# Designing a minibinder for holo-[acyl-carrier-protein] synthase

The target is holo-[acyl-carrier-protein] synthase from Halanaerobium, an enzyme that attaches the phosphopantetheine arm to acyl carrier protein. The binding site is mostly helical, with a mix of aromatic, aliphatic and charged side chains.

Target sequence: MIIGTGVDIVKNNRIKVLIQKYEAHFLEKVYTKAEISYCQAKKDYAASFAARFAAKEAVLKALGTGMRNNSWQEIEILNNQLGKPEISLFGKTKTRATELKISNIFLSIAHEKEYSIAQVIMEGVK

Starting minibinder, 80 residues: DELARIIRAGERALRIAEREDLDPVEVFFRLARAYEADDEAWNEMLRAYNRAVDVGSPEETKRALIAEGRRVLARLRRRQ

Structure prediction before any mutation:
């Protein structure tokens, strides 16, 4: 059954400005090393980072927790070998998902020149 | 004590943001740096920036960031 859903939309340029002005400081507070390596290699790196930021927000909305006890880096989005983005949870965020008996997390990302959007659906038992 | 240092840094950042003609990204950065040792406070500033940029002019964005910075400061003072 569906336990929770979340959606978030992010302006790509907002992330681009933060990256350009605050570089490693911003990136290292929000993204894992693997996410940084992947996104920095993309031609449209700002959209890649923005999509992952939207995905992290969507996860938190689906869990219903907000950011009070969570770190952005506890939510990691990387593409599998088929190029499909997948979510991995760590730390307190993973513990919360286990408490809610979430068994599957589904992610869909879309982006265009100005915006990136992410939708998350969490499925579980009971 | 580290909480007292964060509070003083937040106070300084707010005074600068209120007194000087900074753009919204610079207002965000100063407040975020002031609060960066407290993960909850830092996250609150980033989310406030996200919301404010989506809805308003640069002036509205700055006001929203200053207001959030004050709310964060008050919350930190209650922990002291």
């Amino acid at each position: 059954m569906i336990i929770g859903t979340g959606v978030d939309i992010v302006k790509n340029n907002r992330i681009k400005v933060l990256i350009q002005k605050y570089e490693a400081h911003f990136l290292e507070k929000v993204y894992t090393k693997a996410e940084i390596s992947y996104c920095q290699a993309k031609k449209d790196y700002a959209a890649s980072f923005a999509a992952r930021f939207a995905a992290k927000e969507a996860v938190l909305k689906a869990l219903g927790t907000g950011m009070r006890n969570n770190s952005w880096q506890e939510i990691e989005i990387l593409n599998n070998q088929l190029g499909k983005p997948e979510i991995s949870l760590f730390g307190k965020t993973k513990t919360r998902a286990t408490e809610l008996k979430i068994s599957n997390i589904f992610l869909s990302i879309a982006h265009e020149k100005e915006y990136s959007i992410a939708q998350v659906i969490m499925e579980g038992v009971k | 004590d580290e909480l007292a240092r964060i509070i003083r840094a937040g106070e300084r950042a707010l005074r600068i943001a209120e007194r000087e003609d900074l753009d919204p990204v610079e207002v965000f950065f100063r407040l975020a740096r002031a609060y960066e040792a407290d993960d909850e406070a830092w996250n609150e500033m980033l989310r406030a920036y996200n919301r404010a940029v989506d809805v308003g002019s640069p002036e509205e964005t700055k006001r929203a960031l200053i207001a959030e910075g004050r709310r964060v400061l008050a919350r930190l003072r209650r922990r002291q």

The binder meets the site with its second and third helices and nearby loops. Each mutant is compared with the parent sequence, meaning the best design so far. All structures and binding effects here are computed rather than measured.

1. The first mutant combines Phe29Arg and Asn43Ile. Binder Phe29 rests on target Tyr22, while binder Asn43 touches target Met67 and hydrogen-bonds to Trp72. Adding the pair should make binding weaker. The mutant cannot be placed reliably on the target, and either the lost ring or the lost amide could be responsible.

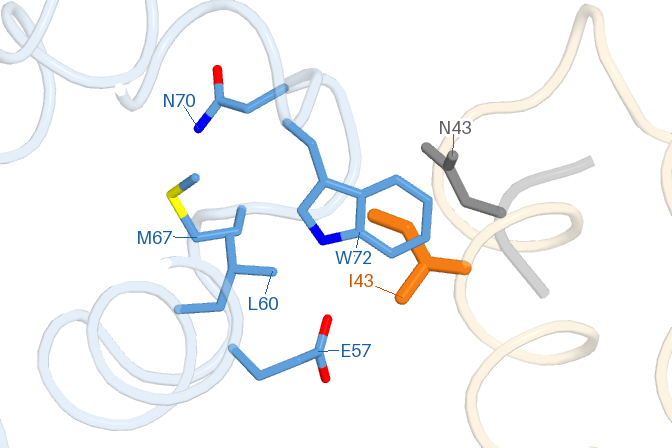
Asn43Ile, with the old side chain gray, the new one orange, and target Glu57, Leu60, Met67, Asn70 and Trp72 blue. Throughout, dashed lines are the polar contacts of just the one model drawn; a bond that most other predictions lack is treated as absent in the text.

2. Asn50Ser shortens a third-helix residue that touches target Arg14 and Phe53. This mutation leaves predicted binding about as it is. Serine keeps only the Phe53 contact, suggesting that the touch on Arg14 adds little in this parent, which is retained.

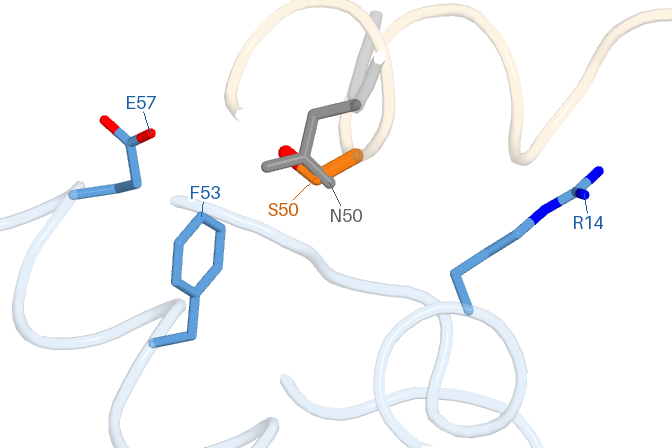
Asn50Ser beside target Arg14, Phe53 and Glu57.

3. Leu46Phe changes a third-helix residue nestled against target Phe26, Phe53 and Trp72. In the model, it renders the binder stickier toward the target. The ring keeps those partners and also reaches target Val30, probably filling this hydrophobic patch more fully. Although binder Asp23 loses its salt bridge to target Lys21, the mutant becomes the parent sequence.

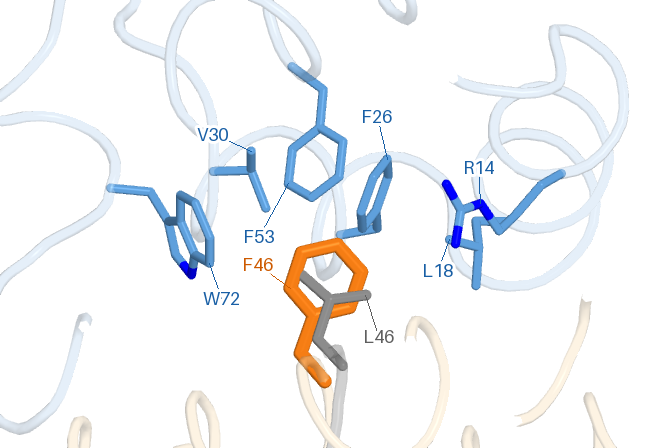
Leu46Phe among target Phe26, Val30, Phe53 and Trp72.

4. Glu26Ile and Glu36Trp replace two acidic residues. Binder Glu26 only grazes target Lys21, while Glu36, in a binder loop, hydrogen-bonds to target His25 and makes a backbone hydrogen bond with Lys29. The pair is a large predicted loss for binding. No dependable complex emerges. Tryptophan may disrupt the loop's polar contacts, but its effect cannot be separated from the isoleucine's.

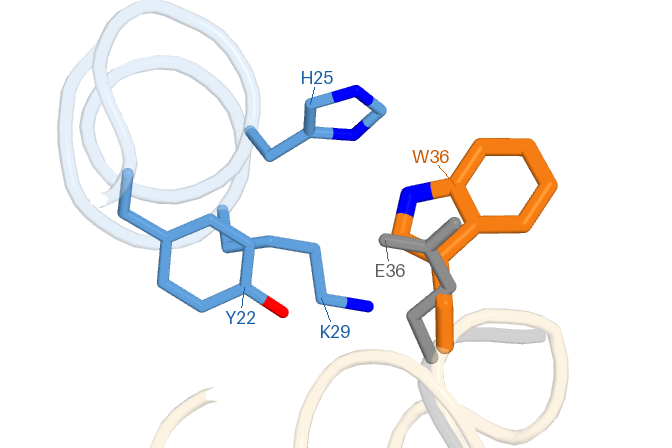
Glu36Trp, overlaid on the parent's pose, with target Tyr22, His25 and Lys29.

5. Phe28Glu puts a charge where a second-helix ring lies against target Leu18. The modeled complex suggests that this loosens binding. Glutamate forms a salt bridge with target Arg14, and contacts appear from binder Val25 to target Arg14 and binder Asn50 to target Glu57. However, binder Phe46 loses target Val30, Phe53 and Trp72, and that hydrophobic packing seems to be worth more.

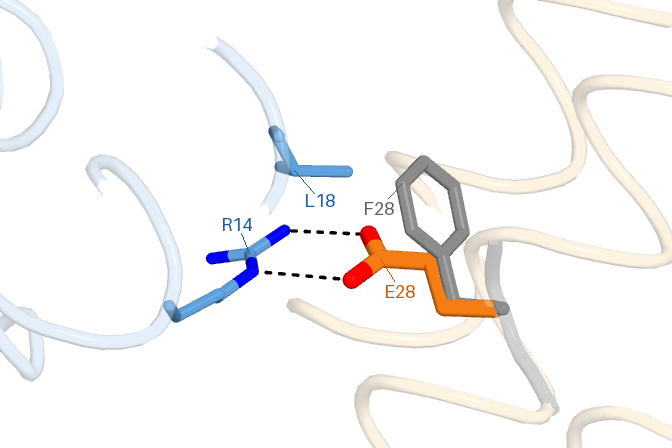
Phe28Glu near target Arg14 and Leu18, with the parent overlaid on the mutant's pose.

6. Asn50Ser returns, now alongside Phe46. In this parent, binder Asn50 touches target Arg14 and Phe53 and also has a backbone hydrogen bond with Arg14. Adding the mutation should make binding weaker. Serine again keeps only Phe53, and binder Arg33 slips off target His25. The same mutation may cost more here because there is more to lose.

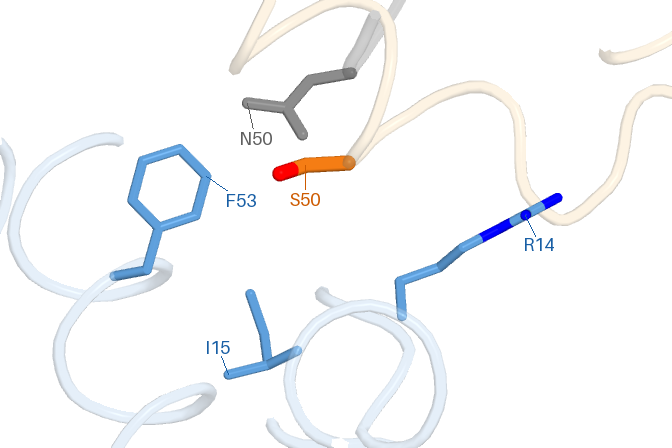
Asn50Ser with target Arg14, Ile15 and Phe53.

7. Phe28Leu and Phe46Glu replace two binder rings, the first on target Leu18 and the second on target Phe26, Val30, Phe53 and Trp72. Together they greatly weaken predicted binding, and no convincing pose remains. Burying a carboxylate among hydrophobic residues is a likely cause, though the leucine may contribute.

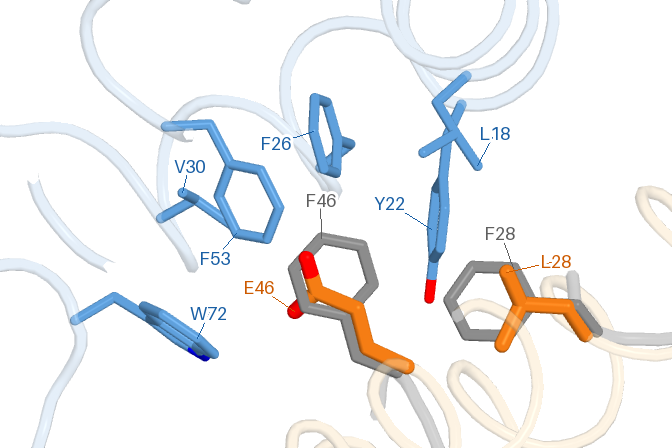
Phe46Glu and Phe28Leu, overlaid on the parent's pose, with target Leu18, Tyr22, Phe26, Val30, Phe53 and Trp72.

8. Arg33Thr trims a second-helix side chain that leans on target His25. The binder is predicted to be about as sticky as before. Threonine hardly reaches the histidine, so that contact looks dispensable. The parent keeps its arginine.

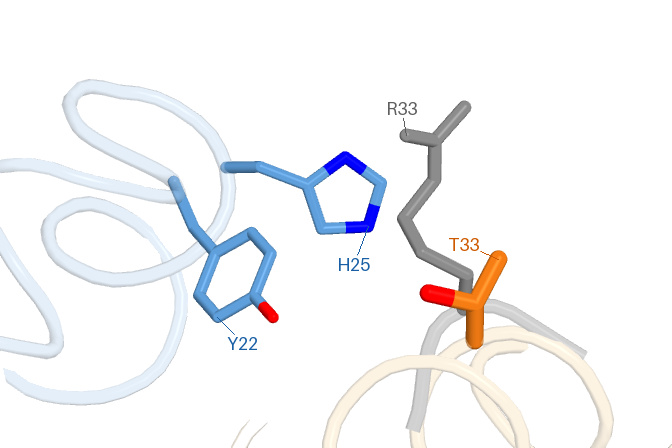
Arg33Thr beside target Tyr22 and His25.

9. Asp39Glu lengthens a third-helix acid that forms a salt bridge with target Lys29. The mutation is computed to be roughly binding-neutral. Glutamate gives up the bridge and just brushes target Ser71. Salt bridges that compete with water often add little, which may be the case here. Asp39 stays.

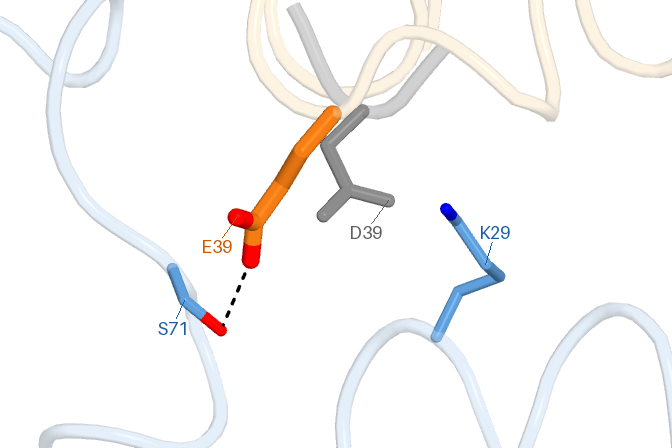
Asp39Glu with target Lys29 and Ser71.

10. Glu26Asp comes with Glu40Gln. Binder Glu26 scarcely reaches target Lys21, while binder Glu40 lies against target Arg68 and Asn69, forming a salt bridge with the arginine. The modeled complex suggests that the pair tightens binding. Asp26 now bridges to Lys21, Gln40 keeps only Asn69, and binder Asn50 loses its contacts with target Arg14. The shorter acid may position its charge better, but neither mutation is tested alone. Both join the parent sequence.

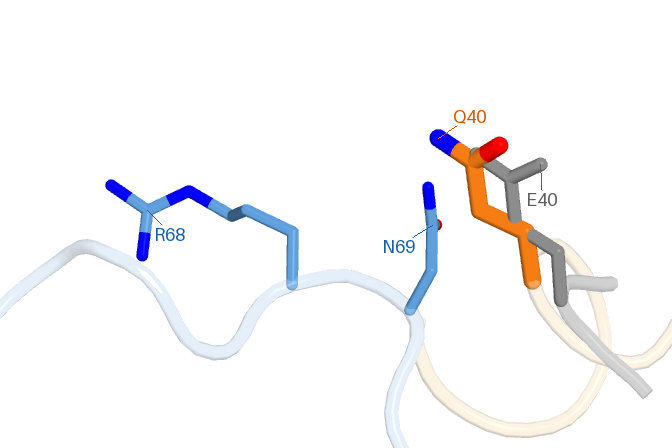
Glu40Gln beside target Arg68 and Asn69.

11. Asp26Tyr swaps the acid paired with target Lys21 for a large ring. Adding it should make binding much weaker. The binder adopts a different pose, with the tyrosine against target Met67, Asn69 and Trp72 and hydrogen-bonded to the backbone of Asn70, Ser71 and Trp72. These contacts apparently cannot make up for leaving the original arrangement.

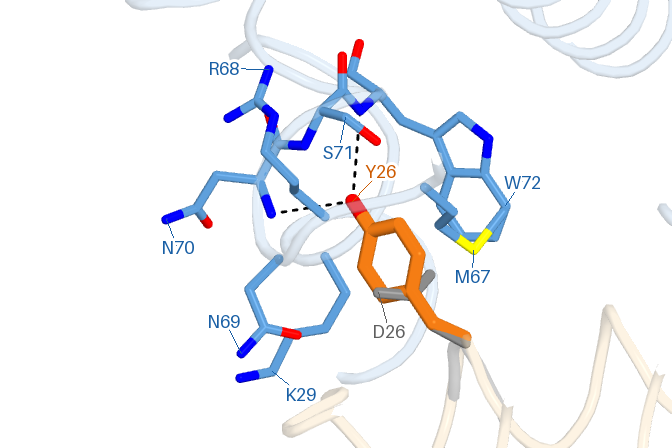
Asp26Tyr near target Met67, Asn69, Asn70, Ser71 and Trp72, with the parent overlaid on the mutant's pose.

12. Phe29Met and Val53Glu alter binder residues that touch target Tyr22 and Arg14, respectively. They leave predicted binding essentially as is. Methionine contacts target Lys21 as well as Tyr22, and glutamate stays against Arg14 without forming a salt bridge. Binder Asp54 loses touch with target Lys11. Small gains and losses may cancel, and neither mutation is kept.

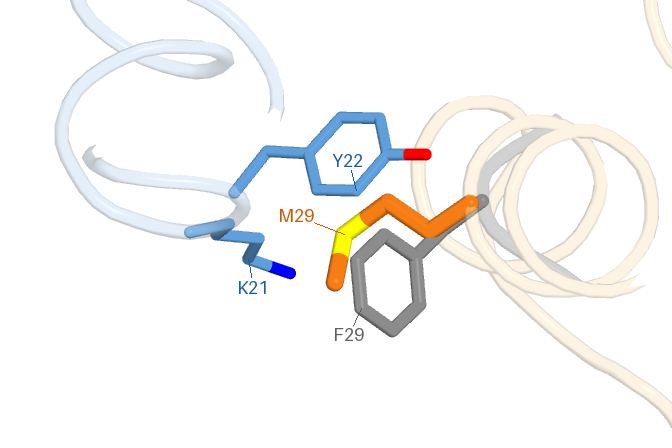
Phe29Met with target Lys21 and Tyr22.

13. Tyr49Val removes a third-helix ring that lies across target Arg14 and Leu18. In the prediction, it renders the binder far less sticky. There is no trustworthy pose to inspect, but valine is probably too short to cover the same surface, and it is also a poor helix former.

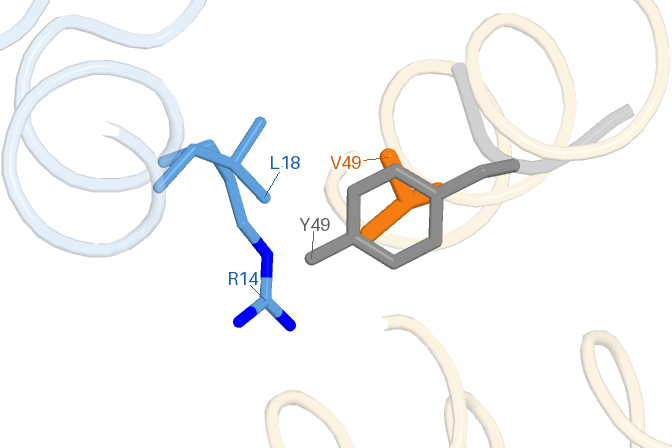
Tyr49Val beside target Arg14 and Leu18.

14. Asn50Arg puts a long, positive side chain where the binder touches target Phe53. It is a large predicted loss for binding. With no well-defined complex, the cause is uncertain, but arginine may crowd this spot and repel nearby target Arg14.

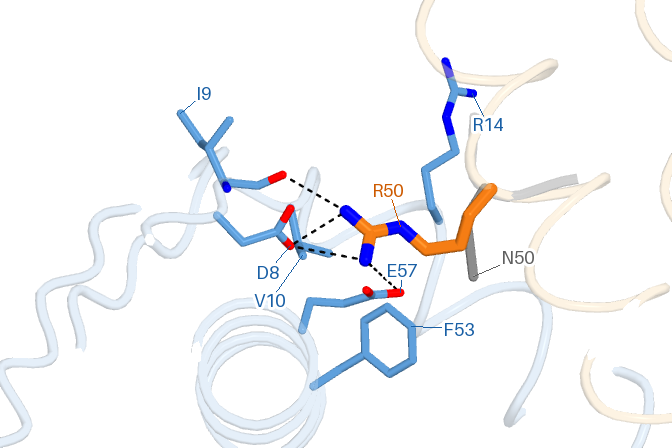
Asn50Arg among target Asp8, Ile9, Val10, Arg14, Phe53 and Glu57.

15. Gln40Glu and Phe46Leu restore two starting residues. Binder Gln40 touches target Asn69, and binder Phe46 sits against target Phe26, Val30, Phe53 and Trp72. The modeled complex suggests that reverting them loosens binding. Glutamate shifts to target Arg68, and leucine no longer reaches Val30. This agrees with the ring's advantage in mutant 3, although position 40 may also play a part.

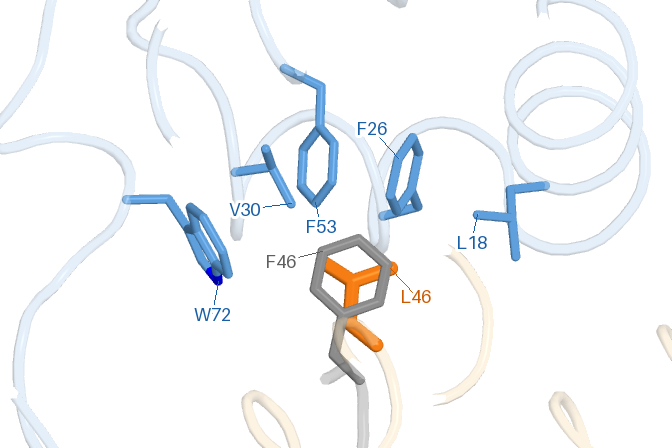
Phe46Leu among target Leu18, Phe26, Val30, Phe53 and Trp72.

16. Asp26Trp and Asn50Asp change the binder's salt-bridge partner for target Lys21 and its amide beside target Phe53. Adding both should make binding much weaker. The mutant finds no reliable placement. Tryptophan cannot form the bridge, and the new aspartate may sit poorly near target Phe53 and Glu57, so either could be at fault.

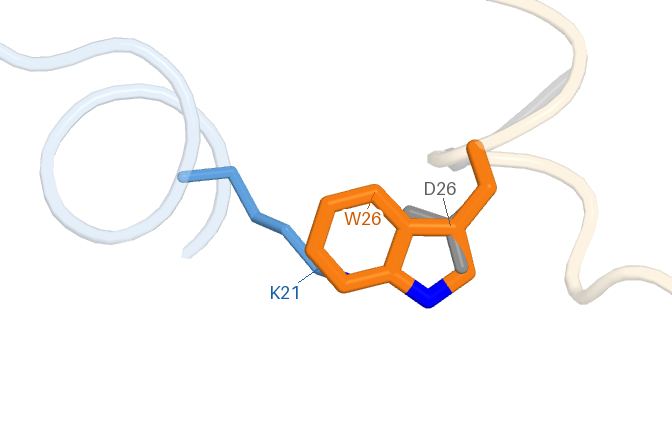
Asp26Trp, overlaid on the parent's pose, with target Lys21.

17. Trp42Thr shrinks a third-helix residue that covers target Lys29 and Val30. The mutation sharply weakens predicted binding, leaving no credible bound arrangement. Threonine presumably cannot replace the broad nonpolar face of the indole ring.

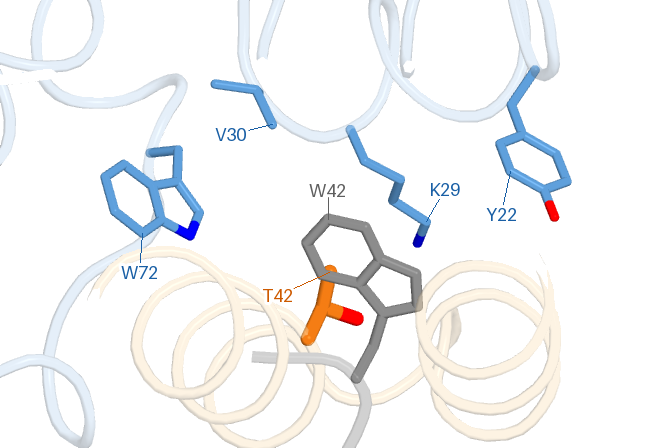
Trp42Thr with target Tyr22, Lys29, Val30 and Trp72.

18. Asp26Leu and Phe28Leu put two leucines on the second helix. Binder Asp26 pairs with target Lys21, and binder Phe28 now rests on target Leu18 and Tyr22. The mutations are expected to render the binder far less sticky. Its position on the target becomes uncertain, perhaps through losing the charge pair, the ring's reach, or both.

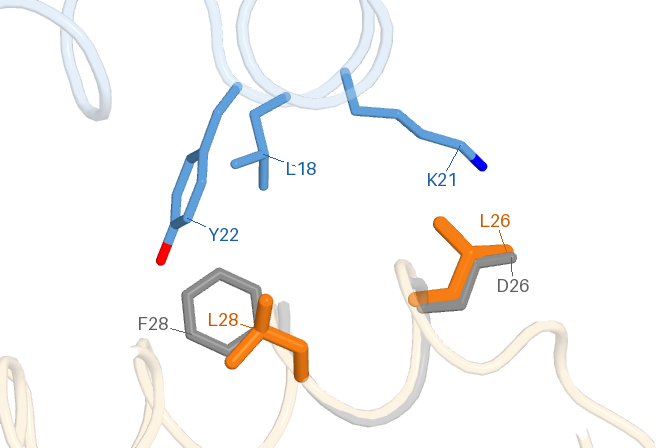
Asp26Leu and Phe28Leu, overlaid on the parent's pose, with target Leu18, Lys21 and Tyr22.

19. Phe29Ile replaces the second-helix ring on target Tyr22 with a branched aliphatic side chain. It is a large predicted gain for binding. Isoleucine touches target Lys21 and Tyr22, and that tyrosine gains a hydrogen bond from binder Glu36 and packing from binder Trp42. Methionine reaches the same partners in mutant 12 with no net gain, though alongside another mutation. Isoleucine's compact shape may therefore help by letting its neighbors close around Tyr22. The mutation is kept.

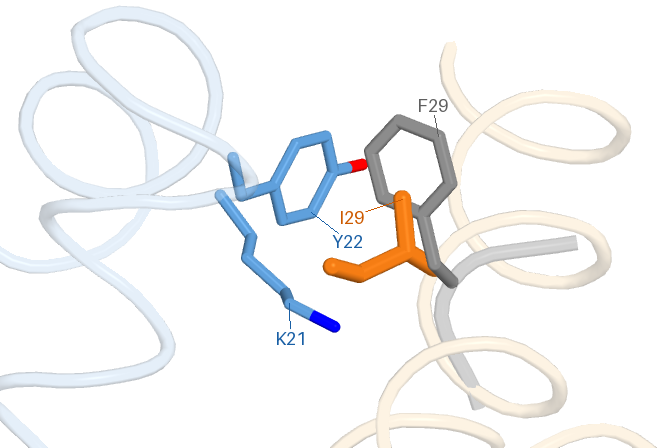
Phe29Ile beside target Lys21 and Tyr22.

Mutant 19 is the best design overall. It carries Glu26Asp, Phe29Ile, Glu40Gln and Leu46Phe, has a confidently modeled interface, and is predicted to bind far better than the starting design.

Final sequence: DELARIIRAGERALRIAEREDLDPVDVFIRLARAYEADDQAWNEMFRAYNRAVDVGSPEETKRALIAEGRRVLARLRRRQ

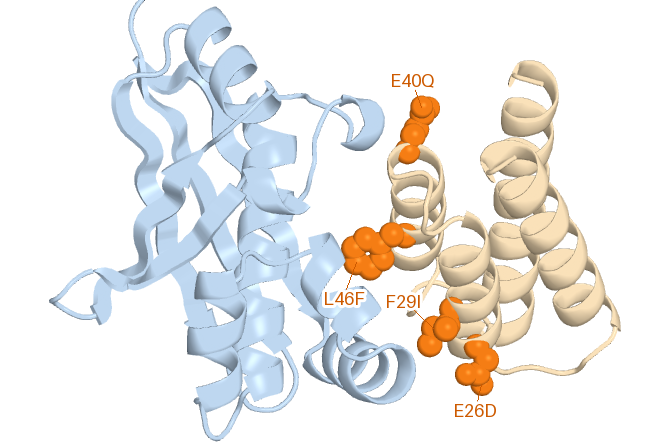
The final complex, with the target pale blue, the binder pale orange, and side chains that differ from the start as orange spheres.

So what does this target want from a binder? The predictions favor an aromatic core: binder Phe46 against target Phe26, Val30, Phe53 and Trp72, binder Trp42 over target Tyr22, Lys29 and Val30, and binder Tyr49 across target Arg14 and Leu18. On the binder's second helix, they favor Phe28 against target Leu18 and Tyr22, with a compact, branched Ile29 next to it.

Around that core, the favored binder residues are polar: a short acid at 26 for target Lys21, asparagine at 50 by target Arg14 and Phe53, and probably glutamate at 36 for target Tyr22 and His25. Binder positions 33 and 39 tolerate the mutations tried. The predictions argue against shrinking the core rings or replacing them with acids, putting bulky or hydrophobic residues at 26, and introducing arginine at 50. New contacts appear to help only when the aromatic core stays seated.